# Tuning a minibinder against a Novel toxin 15 domain

The surface this binder covers is built mostly from helices, with short stretches of strand and a little loop, and it mixes hydrophobic side chains with charged ones. It belongs to a Novel toxin 15 domain-containing protein from Gammaproteobacteria. The binder is a 63-residue miniprotein with three helices.

Target sequence: MPETKVKPFDPYQNKNFQKLSEADKKVYLKEYNRQLQRQQDAINDMSAEEFKLARDKYMELKRNPTADKMQDSYRADFKKGISGSIEKKLTKQNKILPPDQKLSVKEIKAAANKRADEIADNLAALHEPDMVAGGWHDPMPSGMGQSNINSAIGGSWKGSRLSGMDKAADAAIASGQGSAKMNVKLEVARGPG

Starting binder: MSKFTITIPIQRAMDMKNDEENGEKLEDLKDKALDLWEEKGEANPEKVKELFAEAEELFEENR

Every structure and effect described here comes from computational prediction, and none has been confirmed by experiment. Each candidate is compared with the parent sequence, meaning the best design up to that point. Mutated positions always belong to the binder.

1. Leucine in place of Lys3, together with phenylalanine in place of Trp37, is expected to enhance affinity greatly. Position 3, in the first helix, has no stable contact with the target before or after. On the second helix, Phe37 lies against the target's Glu118 and Ile119, as tryptophan did. Elsewhere, binder Ser2 and Thr5 add contacts with target Asp24, and binder Lys30 gains a hydrogen bond to target Ser85. The smaller ring may let the binder settle better, but neither mutation can be credited alone. Both enter the parent sequence.

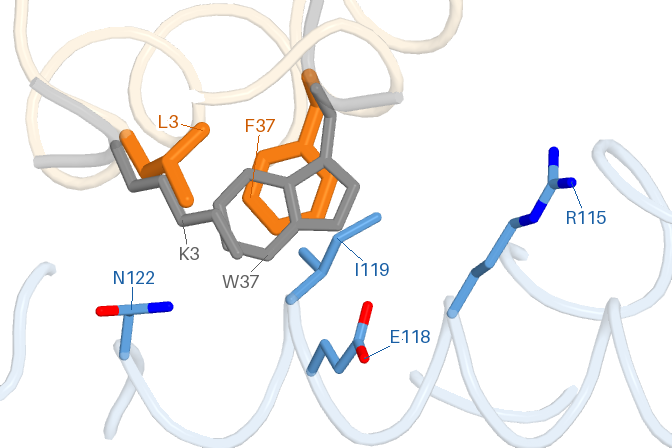
Phenylalanine in place of Trp37 and leucine in place of Lys3, shown with target Arg115, Glu118, Ile119 and Asn122, with old side chains in gray, new ones in orange and target residues in blue. Each close-up shows one of several predicted models, with close polar atoms joined by dashes; the text goes by what most predictions agree on, which may be fewer bonds.

2. Lysine in place of Met1 and leucine in place of Ile8 are predicted to be strongly deleterious. In the parent, Met1 at the binder's tip touches target Ala23, Asp24 and Val27, while Ile8 in the first helix rests against target Glu31 and Gln146. The candidate cannot be placed reliably on the target. Either the added charge or the altered branching could be responsible, and both mutations are dropped.

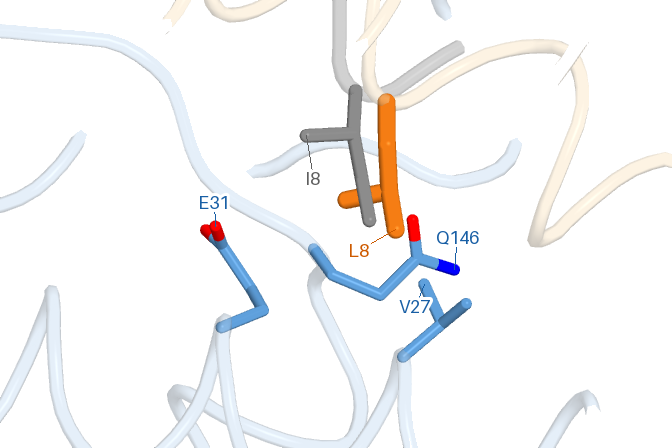
Leucine in place of Ile8, with target Val27, Glu31 and Gln146.

3. With asparagine in place of Phe4 and valine in place of Ile8, affinity is expected to fall sharply. The parent's Phe4, early in the first helix, nestles among target Leu20, Tyr28, Gln146, Asn148 and Ile149. Asparagine is much smaller and polar, and valine trims a carbon from the neighboring contact. No dependable binding mode emerges, plausibly because too much nonpolar surface is gone. The parent stays.

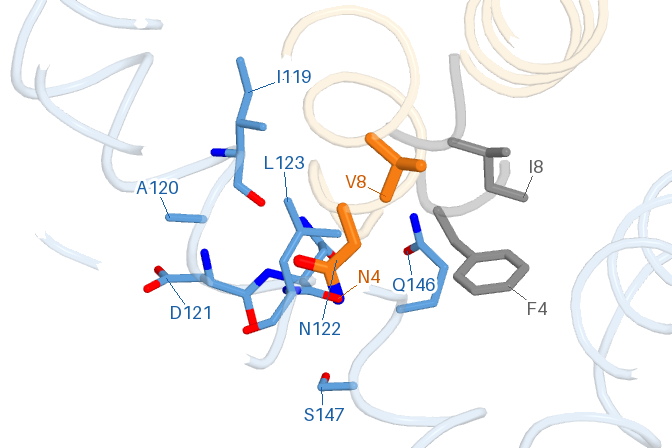
Asparagine in place of Phe4 and valine in place of Ile8, overlaid on the parent's pose, with target residues including Asn122, Leu123 and Gln146.

4. Glutamate in place of Met14, paired with asparagine in place of Asp31, is predicted to be highly deleterious. Met14 extends from the first helix onto target Phe78, Gly81 and Ile82, a nonpolar patch well matched to its flexible, oily side chain. Asp31, on the second helix, only grazes target Lys89. The candidate's position on the target is uncertain, so its contacts cannot separate the two mutations, and neither is kept.

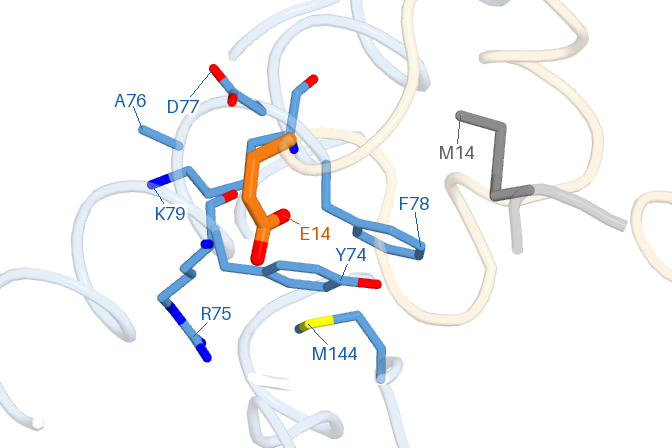
Glutamate in place of Met14, overlaid on the parent's pose, with target residues including Tyr74, Phe78 and Met144.

5. On its own, glutamate in place of Met14 is expected to reduce affinity severely. Again there is no trustworthy model of the complex, so the Asp31 mutation is not needed for the loss. A likely cost in this background is the removal of water from a carboxylate set against the target's Phe78 and Ile82. Methionine stays.

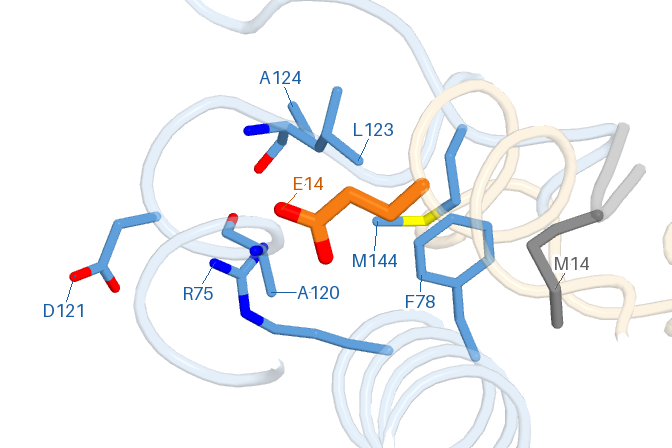
Glutamate in place of Met14, superimposed on the parent's pose, with target residues including Phe78, Leu123 and Met144.

6. Phenylalanine in place of Leu34 and tyrosine in place of Phe52 are predicted to be beneficial. From the second helix, Leu34 reached target Ile86 and Lys89. The larger ring keeps these and extends to Ile82, Ser85 and Ile119, while Tyr52 on the third helix retains the old contact with target Val27. Near the binder's tip, Met1 loses some contacts and Phe4 gains others. Fuller coverage of the isoleucines is an attractive explanation, though it is not tested separately. The pair is carried forward.

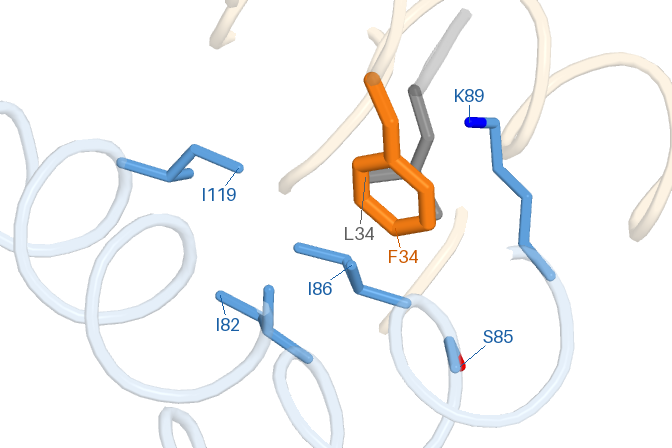
Phenylalanine in place of Leu34, with target Ile82, Ser85, Ile86, Lys89 and Ile119.

7. Alanine in place of Arg12 is expected to reduce affinity markedly. This first-helix arginine lies against the target's Arg34, so removing it might seem to relieve repulsion between positive charges. Yet the candidate has no reliable docked arrangement. Arginines can stack through their flat ends, and that contact may outweigh the repulsion, although the models do not establish this. Arg12 is retained.

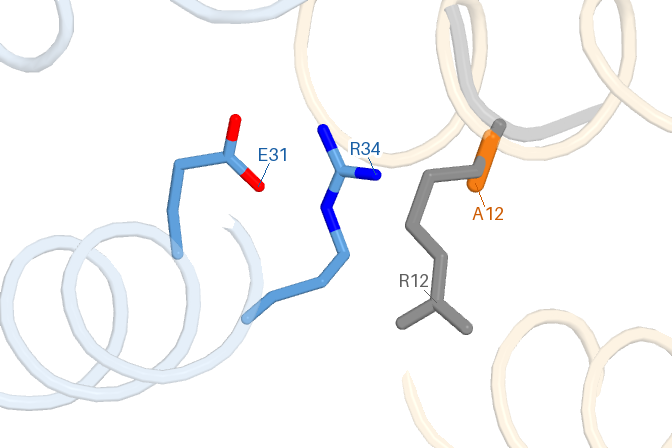
Alanine in place of Arg12, with target Glu31 and Arg34.

8. A candidate with leucine in place of Gln11 and glutamine in place of Met14 is predicted to lose much of its affinity. In the middle of the first helix, Gln11 touches target Leu123 and Met144 and hydrogen bonds to the Met144 backbone. Leucine cannot make that side-chain bond, and glutamine brings a polar group to the Phe78 patch of the target. The complex is not modelled with confidence, and the parent is unchanged.

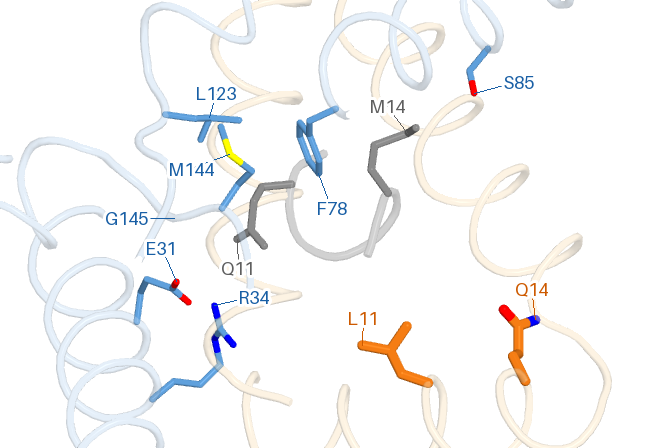
Leucine in place of Gln11 and glutamine in place of Met14, overlaid on the parent's pose, with target residues including Phe78, Leu123 and Met144.

9. Taken alone, glutamine in place of Met14 is also predicted to be strongly deleterious. Glutamine is uncharged and about as long as methionine, yet the candidate finds no settled placement. This suggests that the patch around target Phe78 and Ile82 prefers a nonpolar partner. The mutation is discarded, and since it is enough to cause the loss, the separate effect of leucine at position 11 remains unknown.

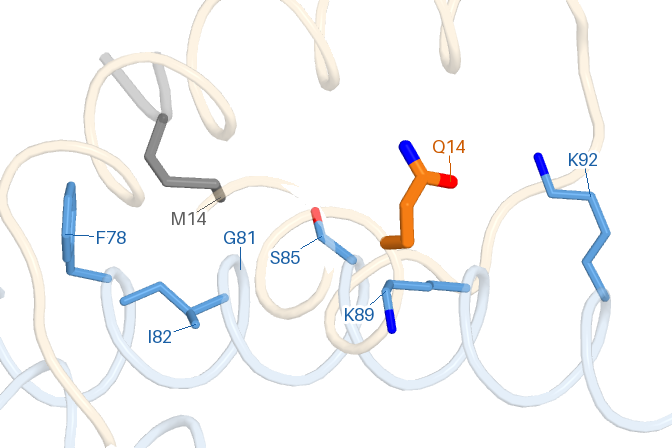
Glutamine in place of Met14, superimposed on the parent's pose, with target residues including Phe78, Gly81 and Ile82.

10. Glutamate in place of Asp15 is expected to enhance affinity. From the first helix, aspartate only brushed target Phe78 and Met144. Glutamate rests against Phe78 and hydrogen bonds to the Met144 backbone, so the extra methylene probably supplies useful reach without changing the charge. Farther away, binder Phe4 gains target Ile149 and loses Leu20 and Asp24. Glu15 joins the parent sequence.

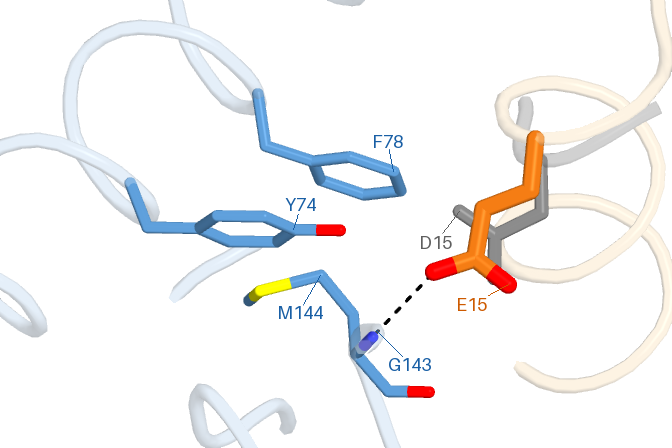
Glutamate in place of Asp15, with target Tyr74, Phe78, Gly143 and Met144.

11. Valine in place of Thr7, with glutamate in place of Lys25, is predicted to be neutral. Valine has threonine's shape without the hydroxyl, and from the first helix it touches target Leu123 as well as the original Asn122. Position 25, on the second helix, makes no lasting target contact with either charge. Binder Phe4 and Thr5 slip away from target Val27, which may offset any gain. Neither mutation is adopted.

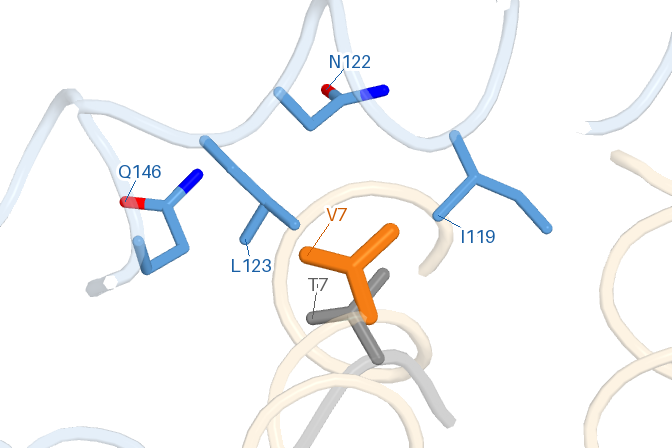
Valine in place of Thr7, with target Ile119, Asn122, Leu123 and Gln146.

12. In the current parent, glutamate in place of Met14 is expected to reduce affinity steeply. Glu14 still meets target Phe78, Gly81 and Ile82, but loses methionine's contact with Ser85, and the binder shifts. Binder Glu15 leaves target Phe78, and the salt bridge from binder Lys40 to target Glu118 disappears. Touching much the same residues is apparently no guarantee of a good fit, and Met14 remains.

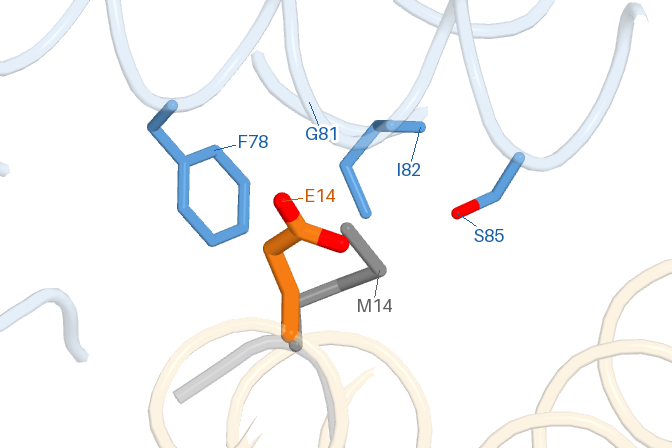
Glutamate in place of Met14, with target Phe78, Gly81, Ile82 and Ser85.

13. Tyrosine in place of Phe4 and alanine in place of Ile8 are predicted to be deleterious. Tyr4 keeps target Tyr28, Gln146 and Asn148 and picks up Leu20, but loses Val27 and Ile149. Ala8 still touches target Glu31 but falls short of Gln146. A new hydrogen bond from binder Tyr52 to Glu31 does not appear to make up for the thinner packing. The loss cannot be assigned to either mutation, and both are set aside.

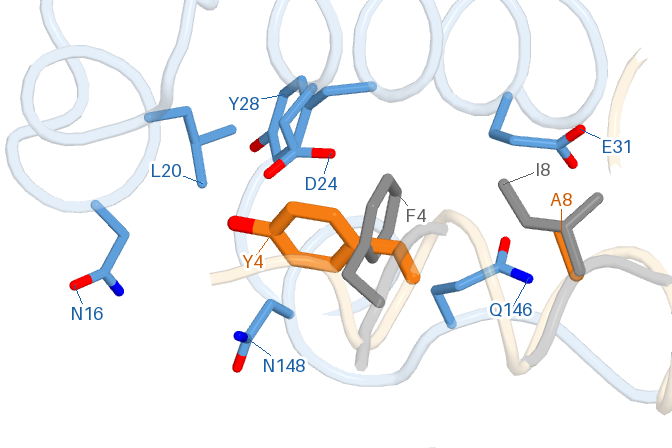
Tyrosine in place of Phe4 and alanine in place of Ile8, with target residues including Leu20, Tyr28, Glu31 and Gln146.

14. Combining valine in place of Thr7 with glutamate in place of Met14 is predicted to be neutral. Val7 again adds target Leu123, while Glu14 again loses Ser85 and binder Glu15 leaves Phe78. This time binder Gln11 reaches target Phe78, and binder Lys30 and the Asp31 backbone hydrogen bond to target Ser85 and Lys89, respectively. These contacts may compensate, though they do not clearly explain why so large a penalty vanishes. The predicted cost of Glu14 therefore depends on its context. With no gain, the parent stands.

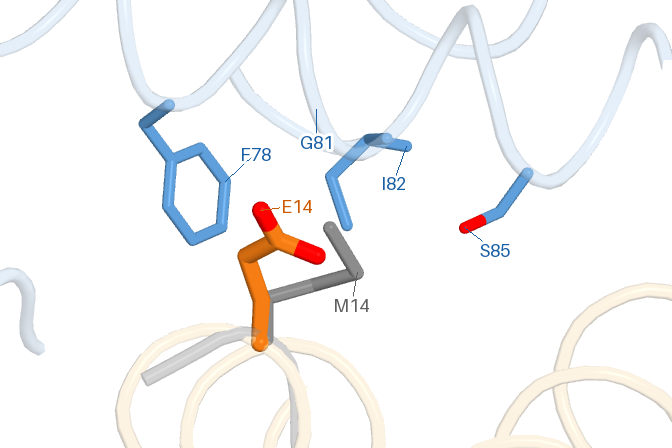
Glutamate in place of Met14 in the double mutant, with target Phe78, Gly81, Ile82 and Ser85.

15. Glycine in place of Ser2 and isoleucine in place of Pro9 are expected to enhance affinity. In the binder's opening loop, Gly2 gives up serine's side-chain hydrogen bond to target Asp24 but keeps the backbone one. Position 9 has no persistent target contact either way, while binder Phe4 regains target Leu20 and Asp24. A more flexible tip, or a more regular first helix without proline, could help seat that ring, but the two effects are not separated. Both mutations are kept.

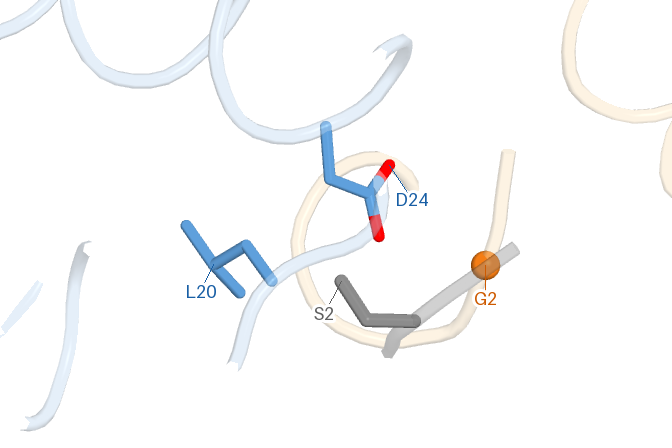
Glycine in place of Ser2, with target Leu20 and Asp24.

This last candidate is the best design overall, with a confidently modelled interface and a predicted affinity far above that of the starting binder. It carries Gly2, Leu3, Ile9, Glu15, Phe34, Phe37 and Tyr52.

Final binder: MGLFTITIIIQRAMEMKNDEENGEKLEDLKDKAFDLFEEKGEANPEKVKELYAEAEELFEENR

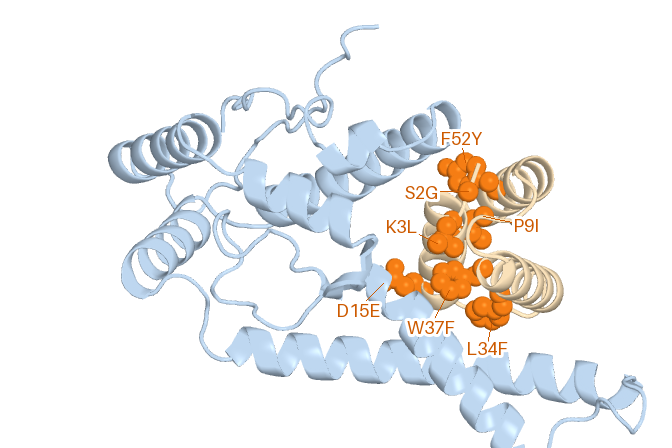
The final complex, with the target in pale blue, the binder in pale orange and the side chains that differ from the start as orange spheres.

## What this target wants from a binder

The predictions favor a first helix with substantial nonpolar side chains. Binder Phe4 sits among target Leu20, Val27, Tyr28 and Ile149, with Ile8 beside Gln146 and Met14 on Phe78 and Ile82. On the second helix, the favored designs have phenylalanine at 34, spanning target Ile82, Ile86 and Ile119, and at 37, beside Ile119, although each arrives with another mutation.

Polar contacts complete the modelled interface. Binder Gln11 and Glu15 hydrogen bond to the backbone of target Met144, with the longer glutamate preferred to aspartate at 15, and the backbone at position 2 bonds to target Asp24. Binder Asp31, Asp35, Glu38, Lys40 and Glu56 form salt bridges with target Lys92, Lys89, Arg115, Glu118 and Lys30, respectively, though none is tested alone.

The predictions argue against shortening Arg12 to alanine, despite its like-charged neighbor, and against polar residues at 14, which are tolerated only in the candidate pairing Glu14 with Val7. Replacing Phe4 or Ile8 also looks risky, although that evidence comes entirely from double mutants.